The target is a transcriptional repressor from Alicyclobacillus, possibly a single domain of it. Its site spans a helical face and an adjoining stretch of strand and loop.

Target sequence: MEITTDAILRRLKRAGLKFTGKRQETVDFFVKNKDKYLSAKEVYEHVRKTYPNISYDTIYRTLATLLEHNVIEHMEFSDDAAKYRLMCHEQHHHHLVCVNCGATFAIDECPMNNLNGLVKDFQVINHRFEVYGYCAKCRAAS

Starting nanobody: EVQLVESGGGVVQPGGSLRLSCVASRIPVEYLLIAWYRQTPGNQRDWLATITVSGSTRYADSVKGRFTVSRDNAKNTVYLQMNSLRPEDTALYYCRDKTFDYWGQGTLVTVSS

Structure prediction before any mutation:
Amino acid sequence: MEITTDAILRRLKRAGLKFTGKRQETVDFFVKNKDKYLSAKEVYEHVRKTYPNISYDTIYRTLATLLEHNVIEHMEFSDDAAKYRLMCHEQHHHHLVCVNCGATFAIDECPMNNLNGLVKDFQVINHRFEVYGYCAKCRAAS
Amino acid sequence: EVQLVESGGGVVQPGGSLRLSCVASRIPVEYLLIAWYRQTPGNQRDWLATITVSGSTRYADSVKGRFTVSRDNAKNTVYLQMNSLRPEDTALYYCRDKTFDYWGQGTLVTVSS
Repeated sequence: MEITTDAILRRLKRAGLKFTGKRQETVDFFVKNKDKYLSAKEVYEHVRKTYPNISYDTIYRTLATLLEHNVIEHMEFSDDAAKYRLMCHEQHHHHLVCVNCGATFAIDECPMNNLNGLVKDFQVINHRFEVYGYCAKCRAAS
Repeated sequence: EVQLVESGGGVVQPGGSLRLSCVASRIPVEYLLIAWYRQTPGNQRDWLATITVSGSTRYADSVKGRFTVSRDNAKNTVYLQMNSLRPEDTALYYCRDKTFDYWGQGTLVTVSS
């Protein structure tokens, strides 16, 4: 199933939200870059090309709304600003979480790919998989 | 750009409690991804806790069960409630907006008898 800007905007409209102008441009940018992690700064700089007077407040509000409605997800490393990516309904999201610094890493590979072969008489429609440990930075700190 | 100001640090005895405040300006706090950190001399800043835009919270193992992060939208403030304080909790405490990566100036907590 192809994720398009129009499909996302229709879903938001059904939830009572109308995205036009600056907010639509933000959604377009995530769709155009659906396989990448984007910083808030990258979103701001992109939207500013069309809307030079855009405020940081508009970016904060837009990202918060997209997160709330599961259009995007955020990822973070301990010392880095958060990054954001378009959430794909068909993809399972798997994360490594550092218990010391809180860094969260997306895993593109699904370790549960053989789950349907392990469970009989059960239709698997989704799962959540998180691994807790220590990132390289926290392990190297001594 | 958001501005963050921490307050509430001070001297407290072991086993005591302290509540830190992180007051945000220019941006409503409910739009912010706020994390708390602390730093001792000669060391990197250590992550302690995060409160997300949705209000979900996460904690480092070292403080889980003792520290609680919360948010008061009416006061535009994020709090760090610190209980059962230990001498090793002595540090400079910071709040951070992780969206655009802004830091406060820090507030000093000293735990000693």

Residues are numbered sequentially along each chain, without an antibody numbering scheme. Every structure and outcome here is computed, not measured. Each step makes swaps in the binder and is compared with the template, the best design so far.

Step 1 is Y31H+T50V+D101S. Binder Y31 rests on target Y60, R61 and A64, T50 grazes target E76, and D101 meets target A81. With these swaps, predicted binding would probably be about the same, so the template stays. H31 loses target Y60 while binder V2 and Y37 reach target Y60 and S78, perhaps an even trade.

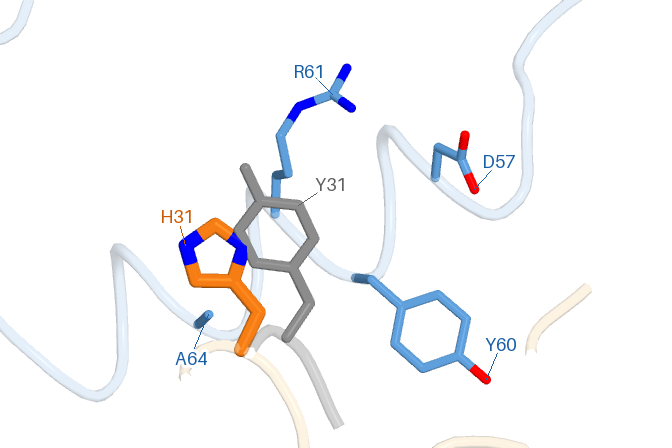
Y31H near target Y60, R61 and A64, with the old side chain gray, the new one orange and target residues blue. Each close-up shows one of several predicted models, with close polar atoms joined by dashes; the text follows the consensus of the predictions, so the two can differ.

Step 2 is D97W+F100Y+Y102F. Binder D97 hydrogen-bonds to target Y60, F100 nestles among target A40, K41, Y44, Y56, I59 and Y60, and Y102 brushes target Y56 and Y60. This binder is predicted to bind far less tightly and is dropped. No reliable pose emerges. Tryptophan cannot accept D97's hydrogen bond, and an added hydroxyl may crowd the F100 pocket.

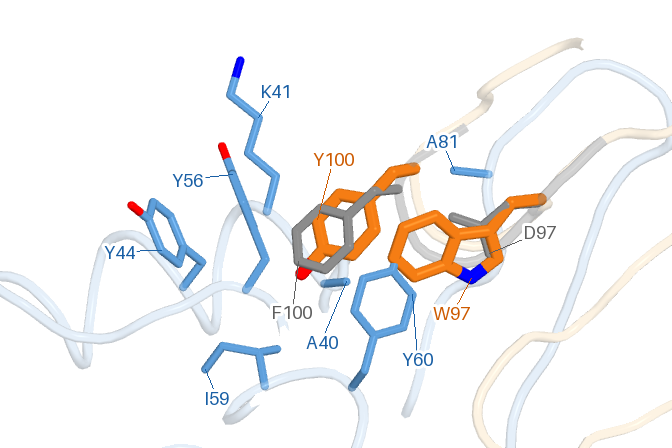
F100Y and D97W, laid onto the earlier pose, near target Y56, I59 and Y60.

Step 3 is Y31F+V53Y+D101G. Binder Y31 lies on target Y60, R61 and A64, V53 on target A64, and D101 on target A81. The complex is expected to form more readily, and this becomes the template. Y53 extends to target L67 and hydrogen-bonds to target Y84, while F31 leaves target Y60 and binder V2 reaches it. The longer reach may help, as may removing an acid near the target's acidic loop.

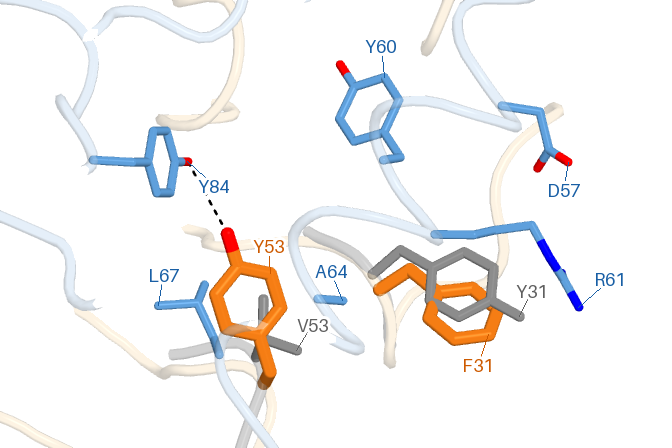
Y31F and V53Y near target R61, A64, L67 and Y84.

Step 4 is L32I+R58K+T99V. Binder L32 and T99 both lean on target Y60, and R58 starts out salt-bridged to target E76. On a quick computed pass the swaps seem to help binding, and all carry forward. K58 has no steady partner, but I32, V99 and now F31 all meet target Y60. A greasier surround for that ring may outweigh the salt bridge.

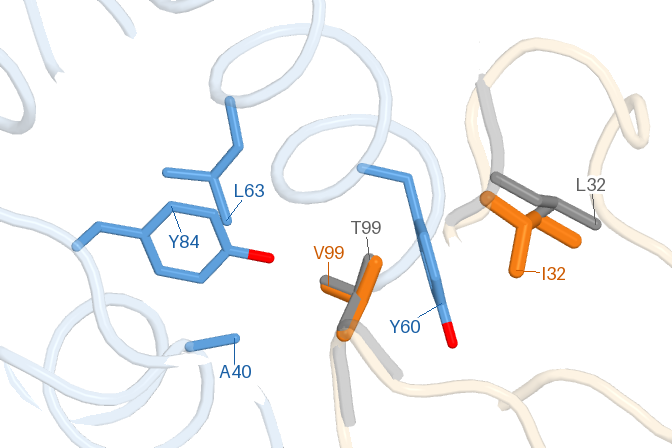
T99V and L32I near target Y60 and L63.

Step 5 is I27V+D97L+F100S. Binder I27 touches target D57 and Y60, D97 bonds to that same tyrosine, and F100 fills the helical pocket. The modelled binder holds the target far less firmly, and the template stands. Its placement is uncertain. Serine would leave the pocket mostly empty, and leucine cannot supply the hydrogen bond.

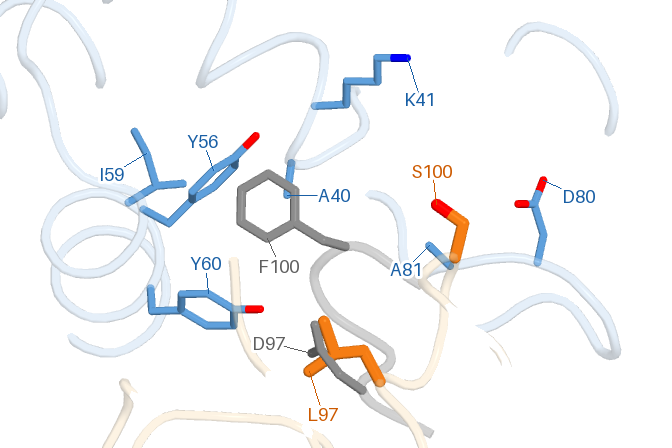
F100S and D97L, laid onto the earlier pose, near target Y56, I59 and Y60.

Step 6 is F31N+T50S+Y53F. Binder F31 covers target Y60, R61 and A64, T50 skims target E76, and Y53 rests on target L67. Binding is expected to fall, so the swaps are discarded. F53 touches target A64 and L67, and S50 still skims E76, but N31 keeps only A64. Losing the ring's coverage of the helix is a plausible cause.

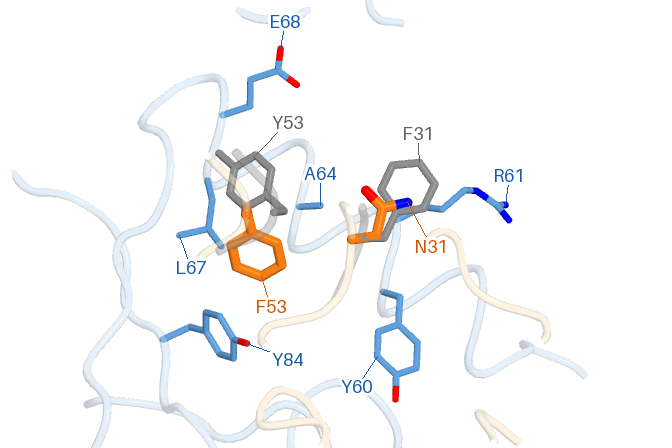
F31N and Y53F near target Y60, R61, A64 and L67.

Step 7 is F31Y+K98W+V99M. Binder F31 and V99 flank target Y60, while K98 hydrogen-bonds to the backbone of target F77, D80 and A82. Predicted binding would be severely compromised, and nothing is kept. There is no dependable pose. Tyrosine at 31 was accommodated in the starting design, so suspicion falls on the loss of lysine's amine or on the longer methionine.

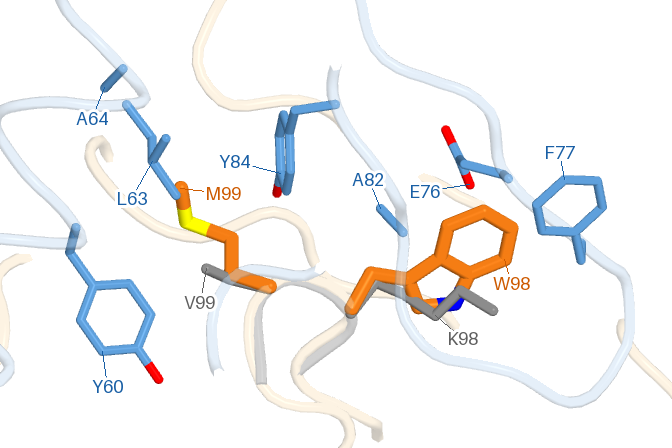
K98W and V99M, laid onto the earlier pose, near target Y60, F77 and A82.

Step 8 is F31Y+Y53I+V99T. Binder F31 sits on target Y60, R61 and A64, Y53 on target L67, and V99 on target Y60. This binder is predicted to bind less tightly, leaving the template in place. Y31 adds a hydrogen bond to target R61, and I53 trades target L67 for A64 and E68. T99 still meets target Y60, but its hydroxyl may suit that spot less than a methyl.

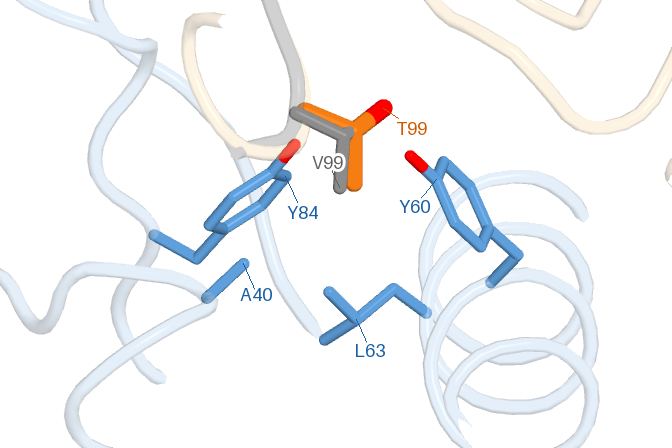
V99T near target Y60, L63 and Y84.

Step 9 is I27Q+L33W+G101M. Binder I27 contacts target D57 and Y60, L33 lightly touches target H74 and A82, and G101 grazes target A81. The complex is expected to form far less readily, and the variant is set aside. It finds no trustworthy pose. The extra bulk at 33 and 101 may not fit, and glutamine makes a packing position polar.

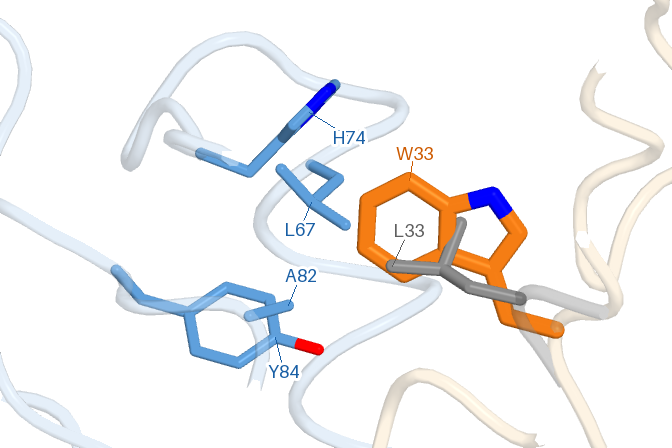
L33W near target H74, A82 and Y84.

Step 10 is E30R+I32L+Y53P. Binder E30 has no stable partner, I32 meets target Y60, and Y53 meets target L67. At first computed look the set seems binding-neutral, so the template is unchanged. R30 just reaches target E68, L32 retains Y60, and P53 settles on A64. A large ring at 53 appears dispensable here.

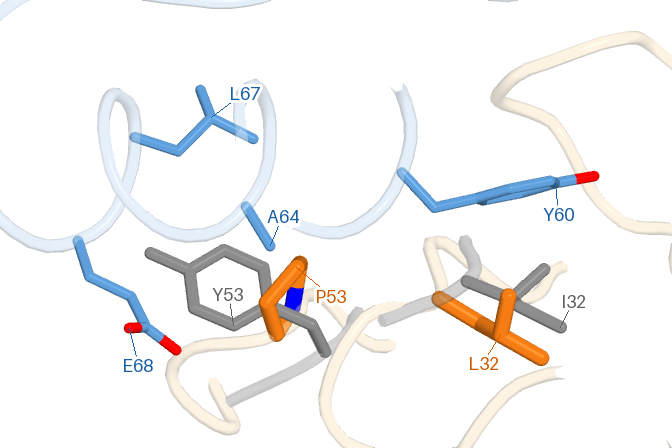
Y53P and I32L near target Y60, A64 and L67.

Step 11 is I32L+Y53P+V99T. Binder I32 and V99 press on target Y60, and Y53 on target L67. The modelled binder holds the target less firmly and is not kept. L32 and P53 sit as in step 10, and T99 adds a hydrogen bond to target Y84. Together with step 8, this suggests valine suits 99 better, although the absence of E30R could also matter.

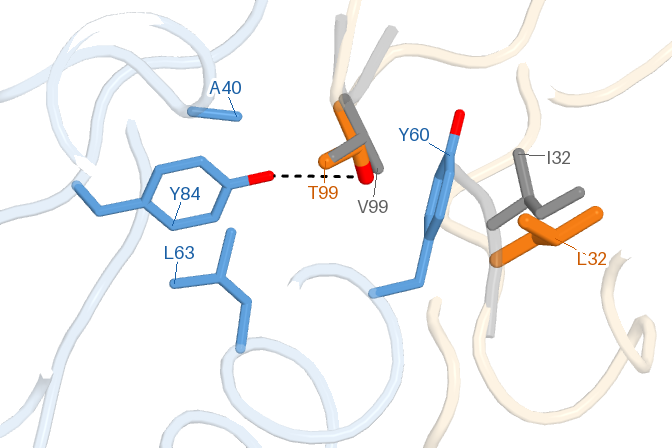
V99T and I32L near target Y60 and Y84.

Step 12 is F31Y+Y53P+R96I. Binder F31 spans target Y60, R61 and A64, Y53 touches target L67, and R96 only brushes target D79, D80 and A81. Binding is expected to rise, making this the template. Y31 keeps the same partners, P53 takes target A64, and I96 makes no lasting contact. Binder F100 loses target Y44, but R45 forms a salt bridge with target D79, Y37 packs against it, and T50 closes on target E76. Removing R96 may let the acidic loop settle against the framework, though no variant isolates that swap.

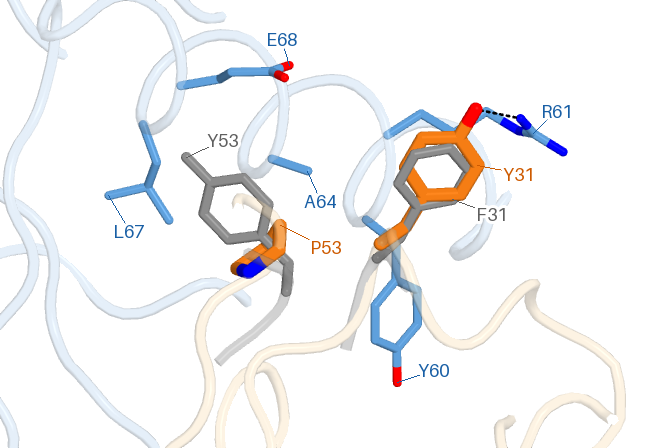
F31Y and Y53P near target Y60, R61, A64 and L67.

Step 13 is A35T+K98R+F100T. Binder A35 grazes target E76, K98 bonds to the backbone of target S78, D80 and A82, and F100 occupies the helical pocket. Predicted binding would be badly compromised, so the template stays. The pose is unresolved. Threonine probably underfills the pocket, and arginine's broad tip may not fit where lysine's does.

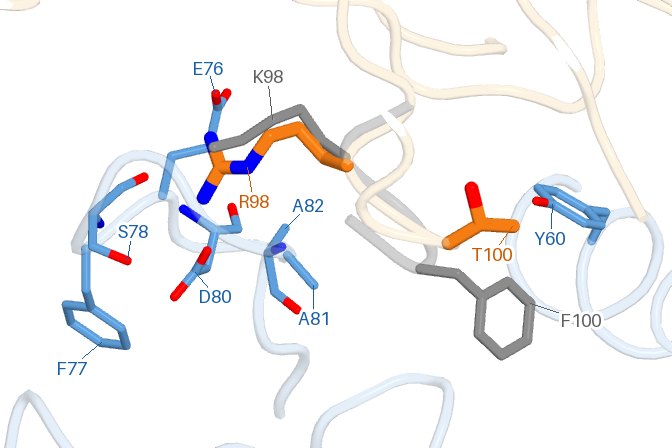
K98R and F100T, laid onto the earlier pose, near target Y60, S78, D80 and A82.

Step 14 is Y31R+T50L+Y102F. Binder Y31 lies over target Y60, R61 and A64, T50 hydrogen-bonds to target E76, and Y102 skims target Y56 and Y60. This binder is predicted to bind much less tightly and is dropped. R31 pairs with target D57 but brings its positive charge close to target R61. L50 cannot bond to E76, and binder R45 loses its salt bridge. Repulsion and lost polar contacts probably both contribute.

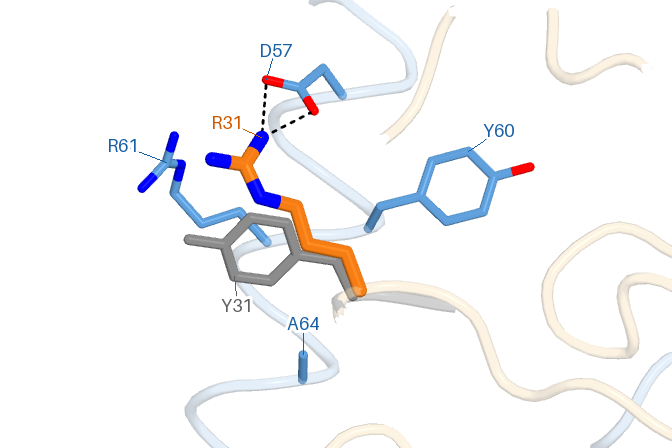
Y31R near target D57, Y60 and R61.

Step 15 is I27T+D97L+F100V. Binder I27 touches target D57 and Y60, D97 bonds to target Y60, and F100 sits in the pocket alongside. The complex is expected to form much less readily, and the template holds. No convincing pose appears. As in step 5, the hydrogen bond and the ring go together, so their effects cannot be separated.

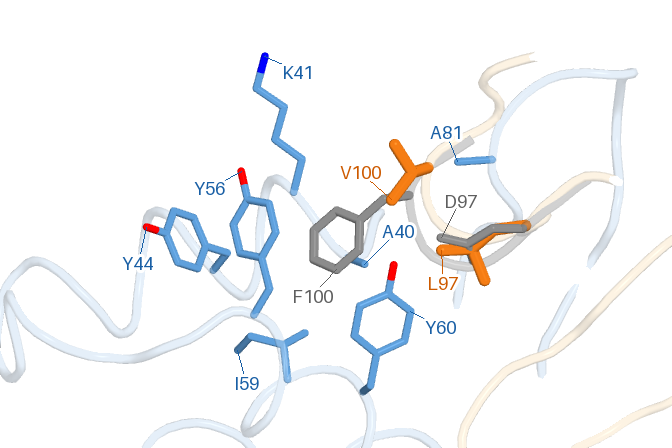
F100V and D97L, laid onto the earlier pose, near target Y56, I59 and Y60.

Step 16 is A35P+V99R+F100Y. Binder A35 is just in reach of target E76, V99 rests on target Y60, and F100 lies in its pocket. The computed check suggests heavy damage to binding, and the swaps are discarded. The binder cannot be placed reliably. Proline may distort its strand, while arginine and tyrosine push polar groups into largely nonpolar surroundings.

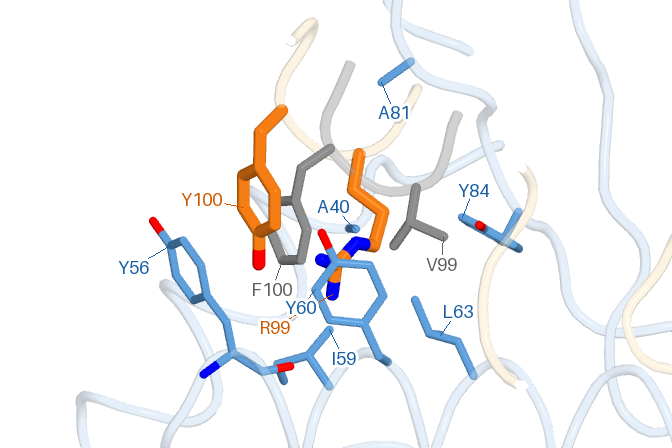
F100Y and V99R, laid onto the earlier pose, near target I59, Y60 and L63.

The best design comes from step 12 and differs from the start by L32I+V53P+R58K+R96I+T99V+D101G. Its modelled interface is confident, and its predicted binding is far better.

Final nanobody: EVQLVESGGGVVQPGGSLRLSCVASRIPVEYILIAWYRQTPGNQRDWLATITPSGSTKYADSVKGRFTVSRDNAKNTVYLQMNSLRPEDTALYYCIDKVFGYWGQGTLVTVSS

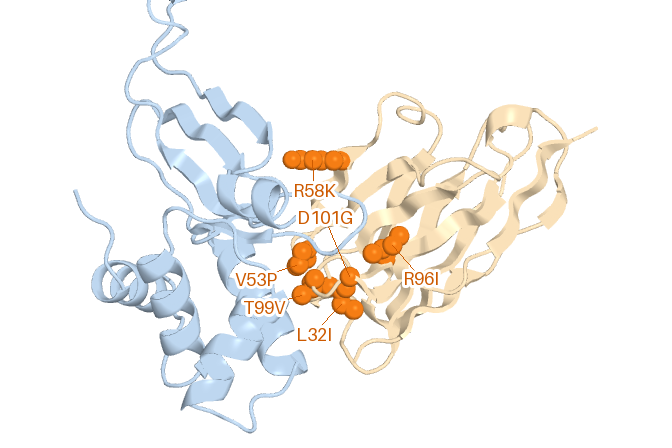
The final complex, target pale blue and binder pale orange, with side chains that differ from the start as orange spheres.

The predictions favor a binder that surrounds target Y60 with nonpolar side chains at 27, 32 and 99, an aromatic ring at 31, and a hydrogen bond from D97. Binder F100 fills the pocket of target A40, K41, Y56, I59 and Y60. Along the target's acidic stretch, they favor K98 against the loop backbone, T50 at target E76, and Y37 and R45 at target D79. Binder position 53 is more permissive, accepting tyrosine or proline.

They disfavor a positive charge at 31 beside target R61, polar residues at 99, and probably bulk at 33. Every variant that replaces D97, K98 or F100 loses a reliable pose. Those swaps always come with others, but the predictions favor leaving all three alone.